The target is the twitching motility protein PilT from Actinomycetota, possibly a single domain of it.

Target sequence: MSLVLDAGALLAIDRRDRQVGAILRVAQQERIAVRTSPAAVAQVWRHGARQAQLAKILAGVAAPPLDLETGRRLGALLGVAGGSDVVDAHVASLARADDRVLTSDPDDLRDLLDALAVEADVVRV

Starting nanobody, numbered sequentially along the chain: QVQLVESGGALVQPGGSLRLSCAASGFFLNLAISRWYRQAPGKEREWVAGMAKQTGSTSYEDSVKGRFTISRDDARNTVYLQMNSLKPEDTAVYYCNVDLLVNYWGQGTQVTVSS

Modelled complex:
């Protein structure tokens, strides 16, 4: 099992949300892998000097690249799901069975995961 | 550090009631699945009741339905098991279990139903 963070979860980290902070501390203690999209990071990163907590957490988070092959897969996914949100598509594509996706908008992520046929758990934060 | 502290186990007469508490620290219960298990002497630990994360949807083992109620107080970060109409068969050590990212267990609290 691992955690996947969307932009809403990254914003919650930036705001020092206590619930998200607690789950990430447990993930670190239990050595649970944490992943996010570089595009989701781009949606929330503005000024590193003002975002110390986000910077600290991101140092331990894997951010697989959105390369050309990934871009083609995400386009196909969006075609099936009927959506256009590339960042959410990338976040959903990082999830595996039994993974947990932390999101502020679980309905959008659920639709993408259903289209991928991935049985990941979606948690609103 | 994740900790679960159970309390409320006691000796009670058949037909009586008890409320068990499981106070959690180091995480927030609404982000975890909360469960109660019990283990009678010489038997395997068995699931009794569960509560889903966030929504709080509940489920129960058939022999306790209508008698036991699981609940959660998010402000106190505590999950409860209200046990009514207790029977000698309910005698066991009761364990709190939470499934956050991995499973955590409490130390257990003894419930004895006897005349």

Every structure and outcome below comes from computational prediction rather than laboratory measurement.

## Mutant 1: the CDR3 tip

L100Q, L101V and V102N together are predicted to destabilize the complex severely. In the baseline, the starting nanobody, L100 touches target I23 and V26, V102 touches E30, and L101 lies against M1, L3, I23, V26, A27, I32 and R100. The mutant cannot be placed reliably. Making this segment smaller and more polar plausibly weakens its hydrophobic fit, although no single substitution can be blamed.

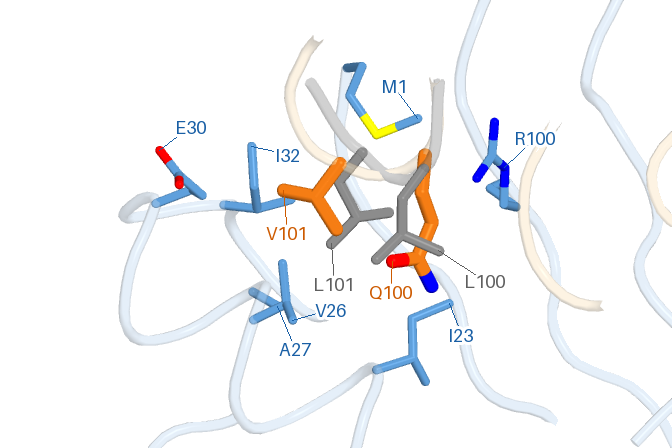
L101V and L100Q are overlaid on the baseline pose, with old side chains gray, new ones orange, and target residues including I23, V26 and I32 blue. Here and below, any dashes link polar atoms that lie close in one sampled model; the discussion ignores those that don't recur across predictions.

## Mutant 2: all three loops

With F28S, Q54W and L100M, the modelled interface deteriorates sharply. Binder F28 normally rests on target R18, Q19 and A22, while Q54 hydrogen-bonds to the backbone of R124. Serine removes the ring, tryptophan replaces the amide, and methionine alters the shape facing I23 and V26. Any of these could explain why no dependable pose emerges.

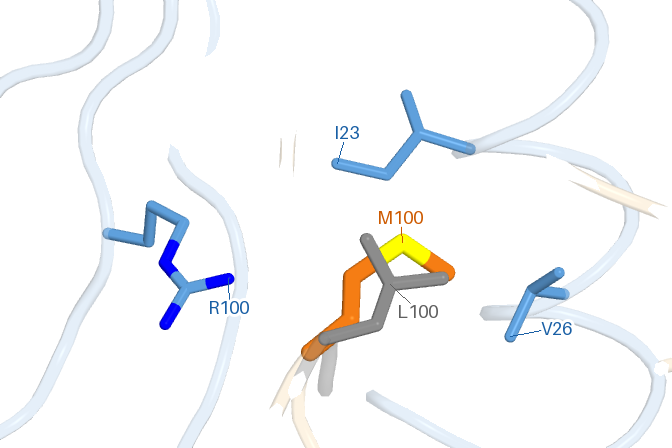
L100M is overlaid on the baseline pose near target I23, V26 and R100.

## Mutant 3: proline at 101

L101P alone is predicted to destabilize the complex greatly, leaving its arrangement uncertain. Proline lacks the reach of leucine toward target L3, I23 and I32, and it also constrains the backbone. Lost burial and a distorted CDR3 are both plausible causes.

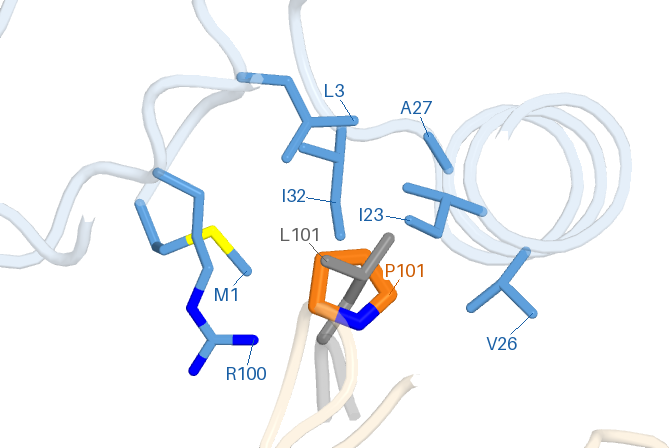
L101P is shown with target L3, I23, V26 and I32.

## Mutant 4: the end of CDR3

Y104N causes a large deterioration of the modelled interface. The baseline tyrosine hydrogen-bonds to target E30, and without it no convincing pose is found. Asparagine can also donate hydrogen bonds, so the missing length or aromatic surface probably matters.

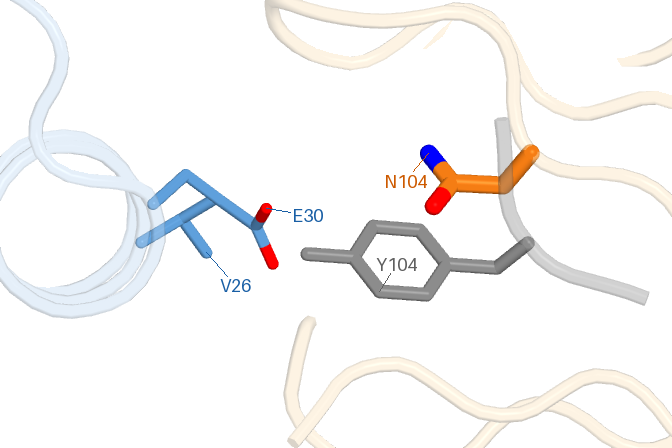
Y104N is shown beside target V26 and E30.

## Mutant 5: phenylalanine at 31

L31F improves the modelled interface. Leucine touches target Q19, whereas phenylalanine also reaches I23 and V125. Binder L100 and L101 give up their contacts with I23, but the broader nonpolar coverage from CDR1 appears to outweigh that loss. L31F enters the baseline.

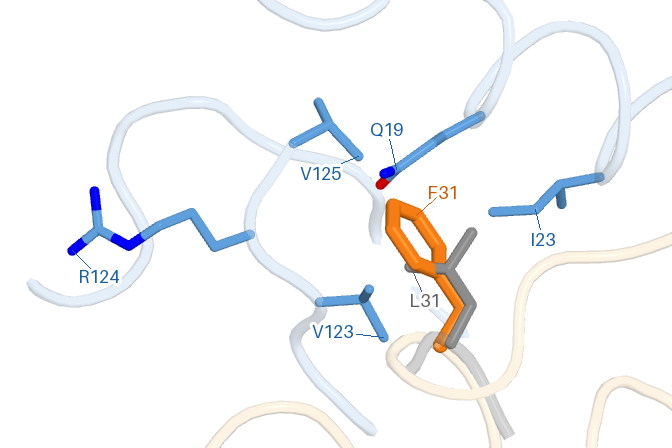
L31F is shown among target Q19, I23 and V125.

## Mutant 6: CDR1 and CDR3

Combining F31Y, L101Y and Y104R is predicted to destabilize the complex strongly, and the model finds no trustworthy placement. The tyrosines bring hydroxyl groups to largely nonpolar sites, around target I23 and V125 for position 31 and around L3 and I32 for position 101. Arginine could in principle pair with target E30, but any benefit is invisible in this combination.

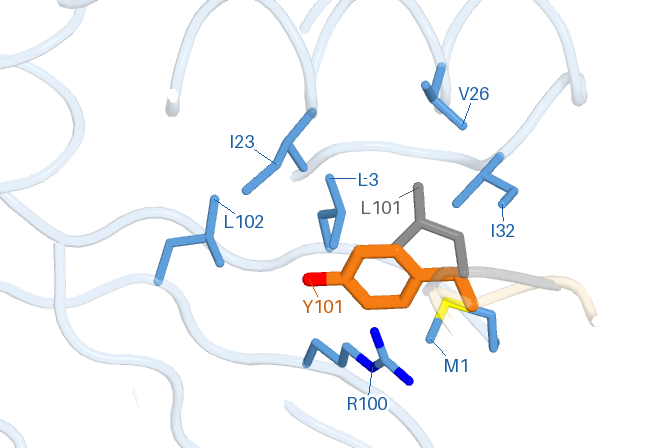
L101Y is overlaid on the baseline pose near target L3, V26 and I32.

## Mutant 7: asparagine at 54

The modelled interface deteriorates markedly with Q54N. Glutamine lies against target R124 and hydrogen-bonds to its backbone, while asparagine makes no persistent contact. Neighbouring binder K53 also loses its contact with V123. In this version of CDR2, an amide shorter by one methylene apparently fails to reach the target strand.

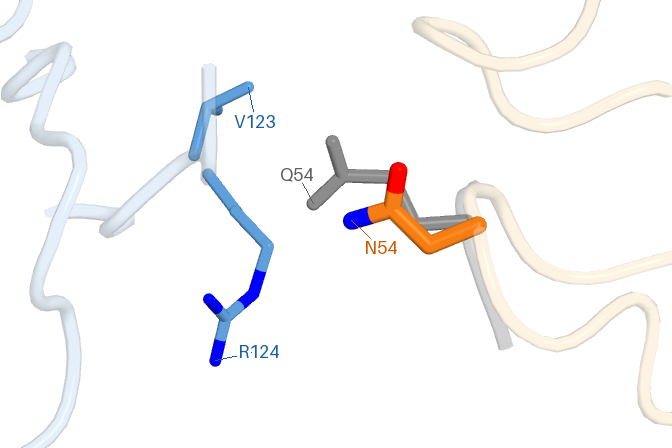
Q54N is shown next to target V123 and R124.

## Mutant 8: a shift in charge

K53S, Q54D and N103D are predicted to be highly destabilizing, and the binding mode becomes unclear. Serine cannot keep the salt bridge from K53 to target D121, and aspartate lacks the donor group of Q54. Binder N103 has no regular target contact to lose. The added negative charge near D121 may contribute, but the effects cannot be separated.

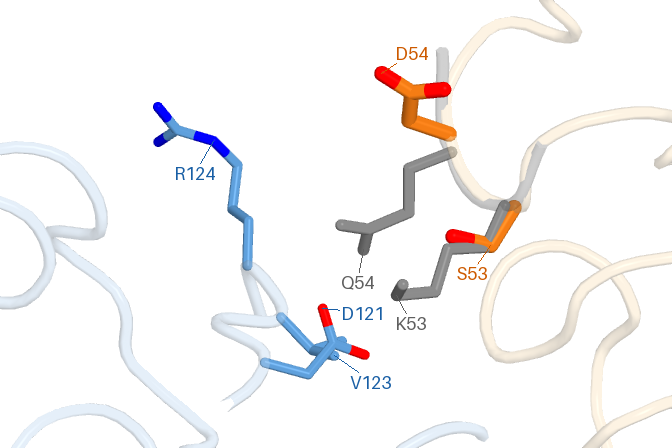
Q54D and K53S are overlaid on the baseline pose beside target D121, V123 and R124.

## Mutant 9: positions 26 and 53

Under G26S and K53R, the modelled interface deteriorates. Binder G26 only grazes target A22 and V26, and serine makes no lasting contact. Arginine keeps the D121 salt bridge and the V123 contact but brings its positive charge close to target R100. That repulsion, or the loss of glycine's flexibility, may outweigh the contact that L101 regains with I23.

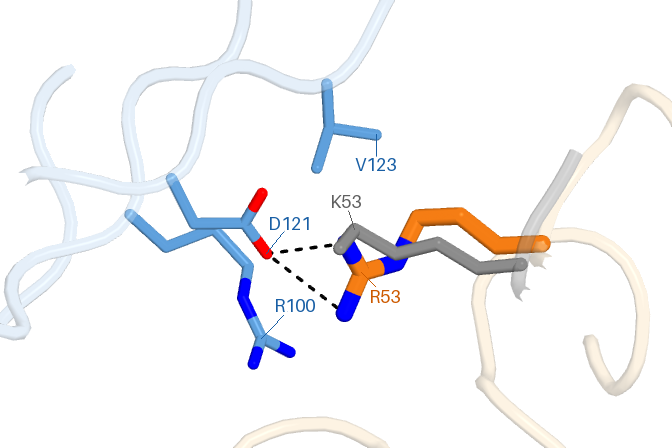
K53R is shown with target R100, D121 and V123.

## Mutant 10: adjacent CDR2 positions

K53P with Q54N is predicted to stabilize the complex. Proline gives up the D121 salt bridge but still touches target V123, and N54 now contacts V123 and R124 and hydrogen-bonds to the R124 backbone. Elsewhere, binder F31 gains V20, L100 regains I23, and D99 forms a backbone hydrogen bond with target R100, although L101 loses L3.

Since Q54N is harmful beside K53, proline probably shapes the loop so that the shorter amide fits. Both substitutions join the baseline.

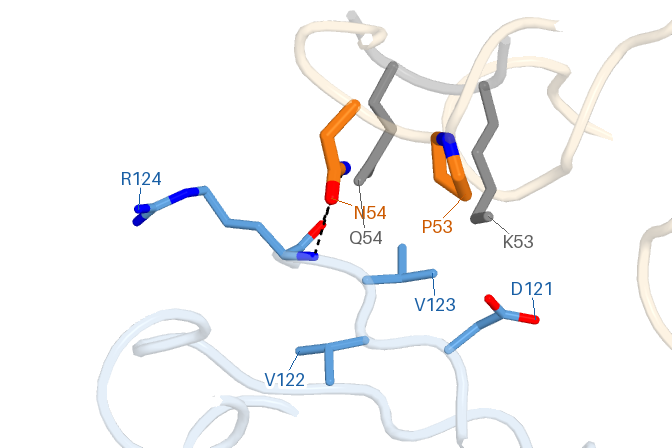
Q54N and K53P are shown along target D121, V123 and R124.

## Mutant 11: positions 33, 100 and 104

I33V, L100P and Y104L make the modelled interface deteriorate drastically, with no credible pose remaining. Binder I33 is only marginally in contact with target R100 and D121, so the CDR3 changes are likelier causes. Proline could disturb both the backbone hydrogen bond from L100 to target R100 and its fit against I23 and V26. Leucine at 104 offers neither a ring nor a hydroxyl for E30.

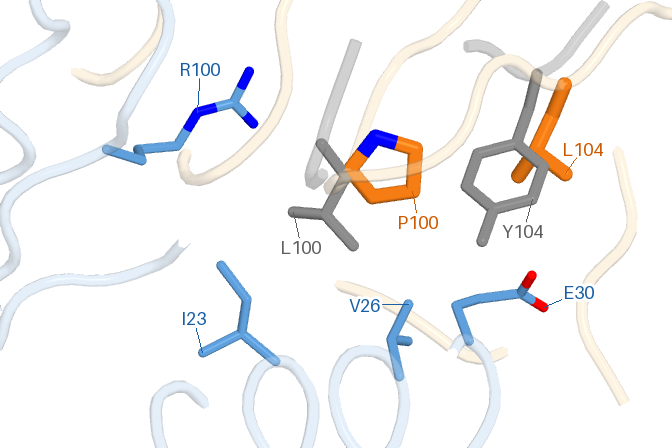
L100P and Y104L are shown with target I23, V26, E30 and R100.

## Mutant 12: arginine at 33

I33R leaves the modelled interface essentially unchanged. Arginine turns a glancing contact into a salt bridge with target D121, while binder P53 gains contact with D121 and F31 gains a backbone hydrogen bond to R100. However, binder D99 loses its salt bridge with target R100. The gains and the loss seem to cancel, and the baseline keeps I33.

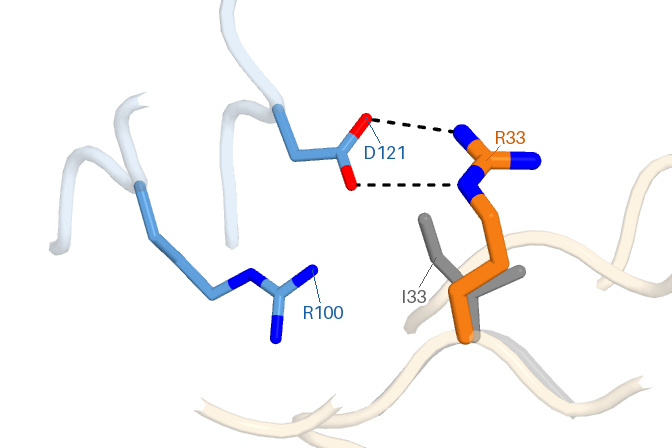
I33R is shown between target R100 and D121.

## Mutant 13: positions 54 and 55

N54D and T55S are predicted to destabilize the complex substantially, leaving the nanobody without a well-defined position. Binder T55 has no consistent target contact, which casts suspicion on N54D. Aspartate matches asparagine in size but cannot donate a side-chain hydrogen bond to the backbone of target R124. An effect of T55S on loop shape remains possible.

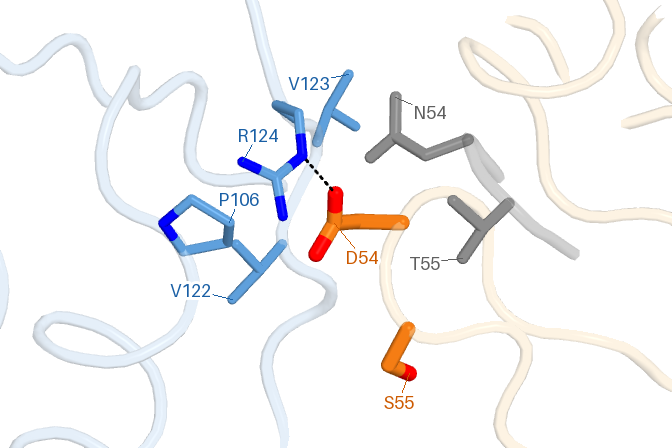
N54D and T55S are shown near target V123 and R124.

## Mutant 14: isoleucine at 101

L101I produces a steep deterioration of the modelled interface, and no reliable pose is obtained. The baseline leucine fits against target M1, I23, V26, A27 and I32. Isoleucine is as large and as hydrophobic but branches closer to the backbone, suggesting that this site selects for shape as well as nonpolar character.

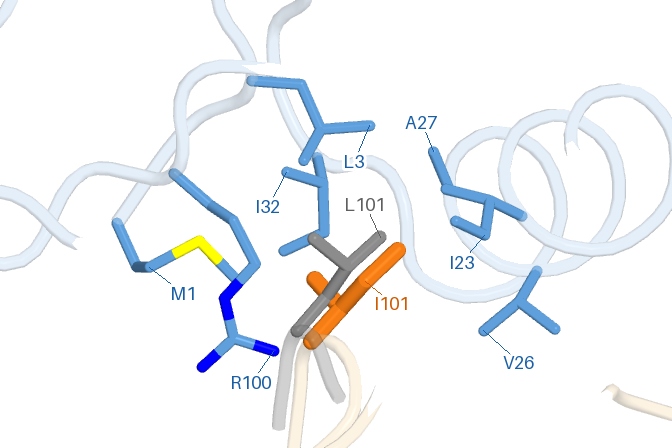
L101I is shown among target M1, I23, V26, A27 and I32.

## Mutant 15: positions 28, 54 and 101

For F28L, N54S and L101K, the prediction is a major destabilization with an unresolved binding mode. The mutant loses the ring facing target R18, Q19 and A22, loses the amide facing R124, and puts a charge into the hydrophobic site around I23 and I32. Given the sensitivity of position 101, L101K may suffice, but it is not tested alone.

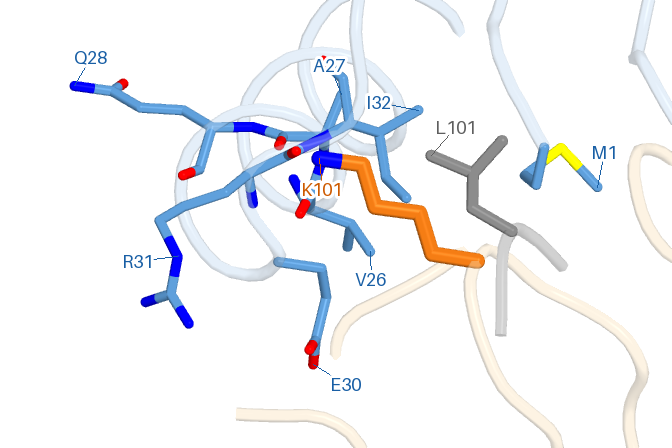
L101K is overlaid on the baseline pose near target M1, V26, A27 and I32.

## Mutant 16: glutamine at 54

With N54Q, the modelled interface deteriorates. Glutamine preserves the contacts with target V123 and R124, including the hydrogen bond to the backbone, but binder P53 no longer touches V123. The longer side chain may hold the loop further from the strand. The preferred length therefore depends on the neighbour: glutamine beside K53, asparagine beside P53.

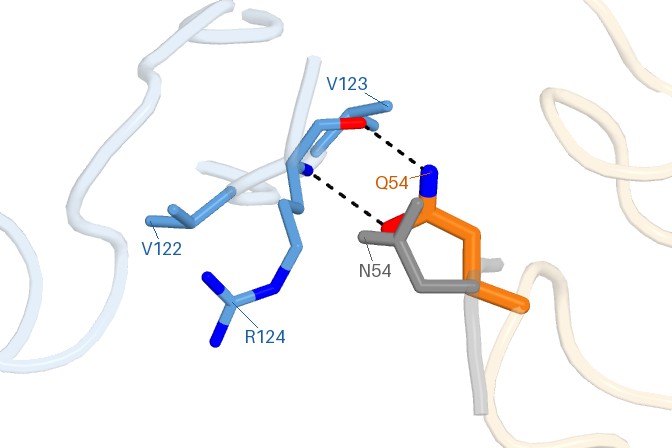
N54Q is shown against target V122, V123 and R124.

## Mutant 17: the CDR1 rings

Together, F28Q and F31H are predicted to destabilize the complex considerably, and no clear pose results. Binder F28 covers target R18, Q19 and A22, while F31 covers Q19, V20, I23, V123 and V125. More polar replacements probably suit these surfaces less well, though their separate effects are unknown.

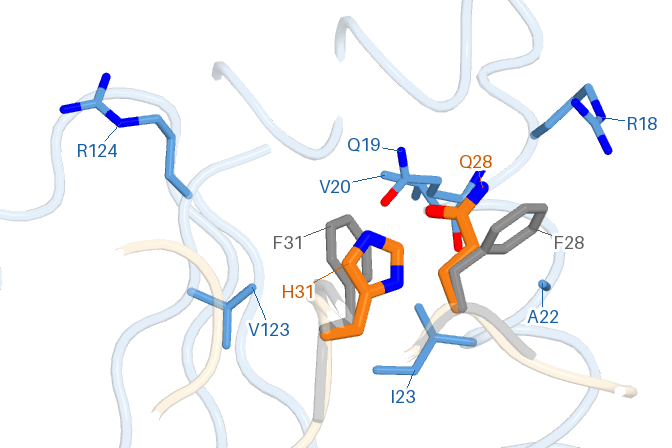
F31H and F28Q are overlaid on the baseline pose near target R18, Q19, A22 and I23.

## Mutant 18: glutamine at 31

F31Q by itself makes the modelled interface deteriorate severely, with the nanobody's placement left in doubt. A long, flexible amide replaces the ring facing target V20, I23, V123 and V125. Burying that amide among nonpolar side chains is likely to be costly.

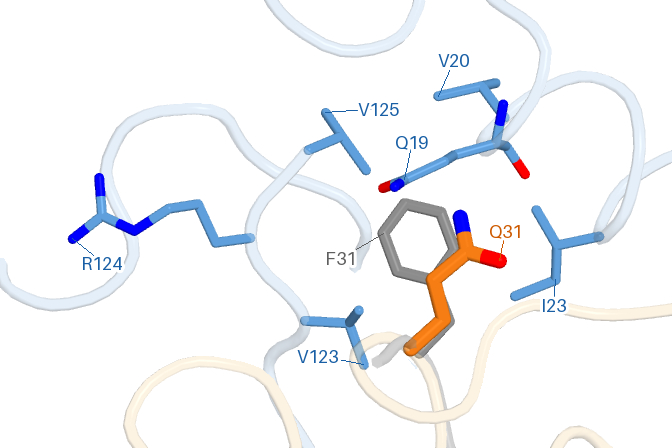
F31Q is shown with target Q19, V20, I23 and V125.

## Mutant 19: positions 29, 31 and 52

L29V, F31T and A52S improve the modelled interface. Threonine keeps only Q19 and I23 of the ring's target partners, and positions 29 and 52 make no sustained contact before or after. Binder G26 gains a backbone hydrogen bond to target R25, and L101 gains contact with R100. Meanwhile, L100 loses I23 and its backbone hydrogen bond to R100, and Y104 loses its hydrogen bond to E30.

These contacts do not readily explain the gain. The loops may settle differently, but no substitution can be credited individually. All three are carried forward.

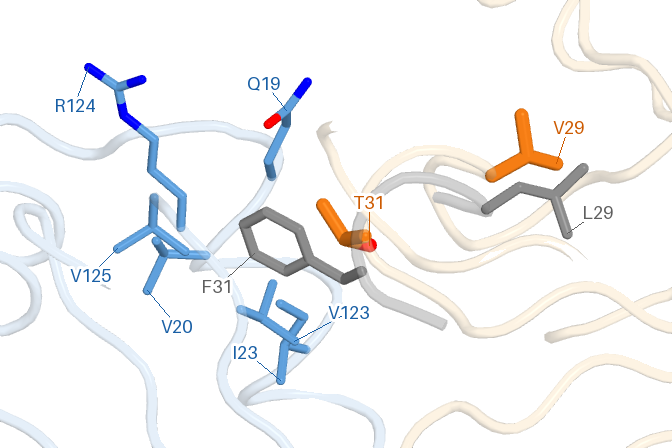
F31T and L29V are shown near target Q19, V20 and I23.

## The resulting design

Mutant 19 is the best design overall. It carries L29V, L31T, A52S, K53P and Q54N relative to the start, and its modelled interface is greatly improved and confidently placed.

Final sequence: QVQLVESGGALVQPGGSLRLSCAASGFFVNTAISRWYRQAPGKEREWVAGMSPNTGSTSYEDSVKGRFTISRDDARNTVYLQMNSLKPEDTAVYYCNVDLLVNYWGQGTQVTVSS

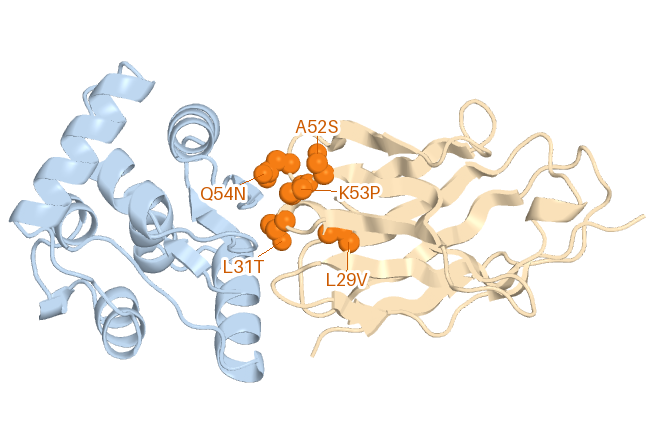
The final complex is shown with the target pale blue, the binder pale orange, and side chains that differ from the start as orange spheres.

## What the predictions favor

In CDR3, the predictions favor leucine at 101, seated against target L3, I23, V26, A27 and I32; even isoleucine is poorly tolerated. Tyrosine at 104 is also worth keeping, perhaps for its ring, since it ends against target V26 without its E30 hydrogen bond. Binder L100 and V102 touch V26 and E30, and D99 pairs with target R100, though none is varied alone.

In CDR1, the final design keeps F28 against target R18, Q19 and A22, and N30 hydrogen-bonded to Q19. Position 31 faces Q19 and I23 and accepts phenylalanine or, alongside V29 and S52, compact threonine. In CDR2, the favored pairing is proline at 53 against target V123 with asparagine at 54 bonded to the R124 backbone. A salt bridge to D121 appears dispensable.

The predictions argue against replacing L101, shrinking Y104 to asparagine, placing glutamine at 31, or choosing residue 54 without regard to its neighbour. Aspartate at 54 and replacements of F28 also look unfavorable, although that evidence comes only from combined substitutions.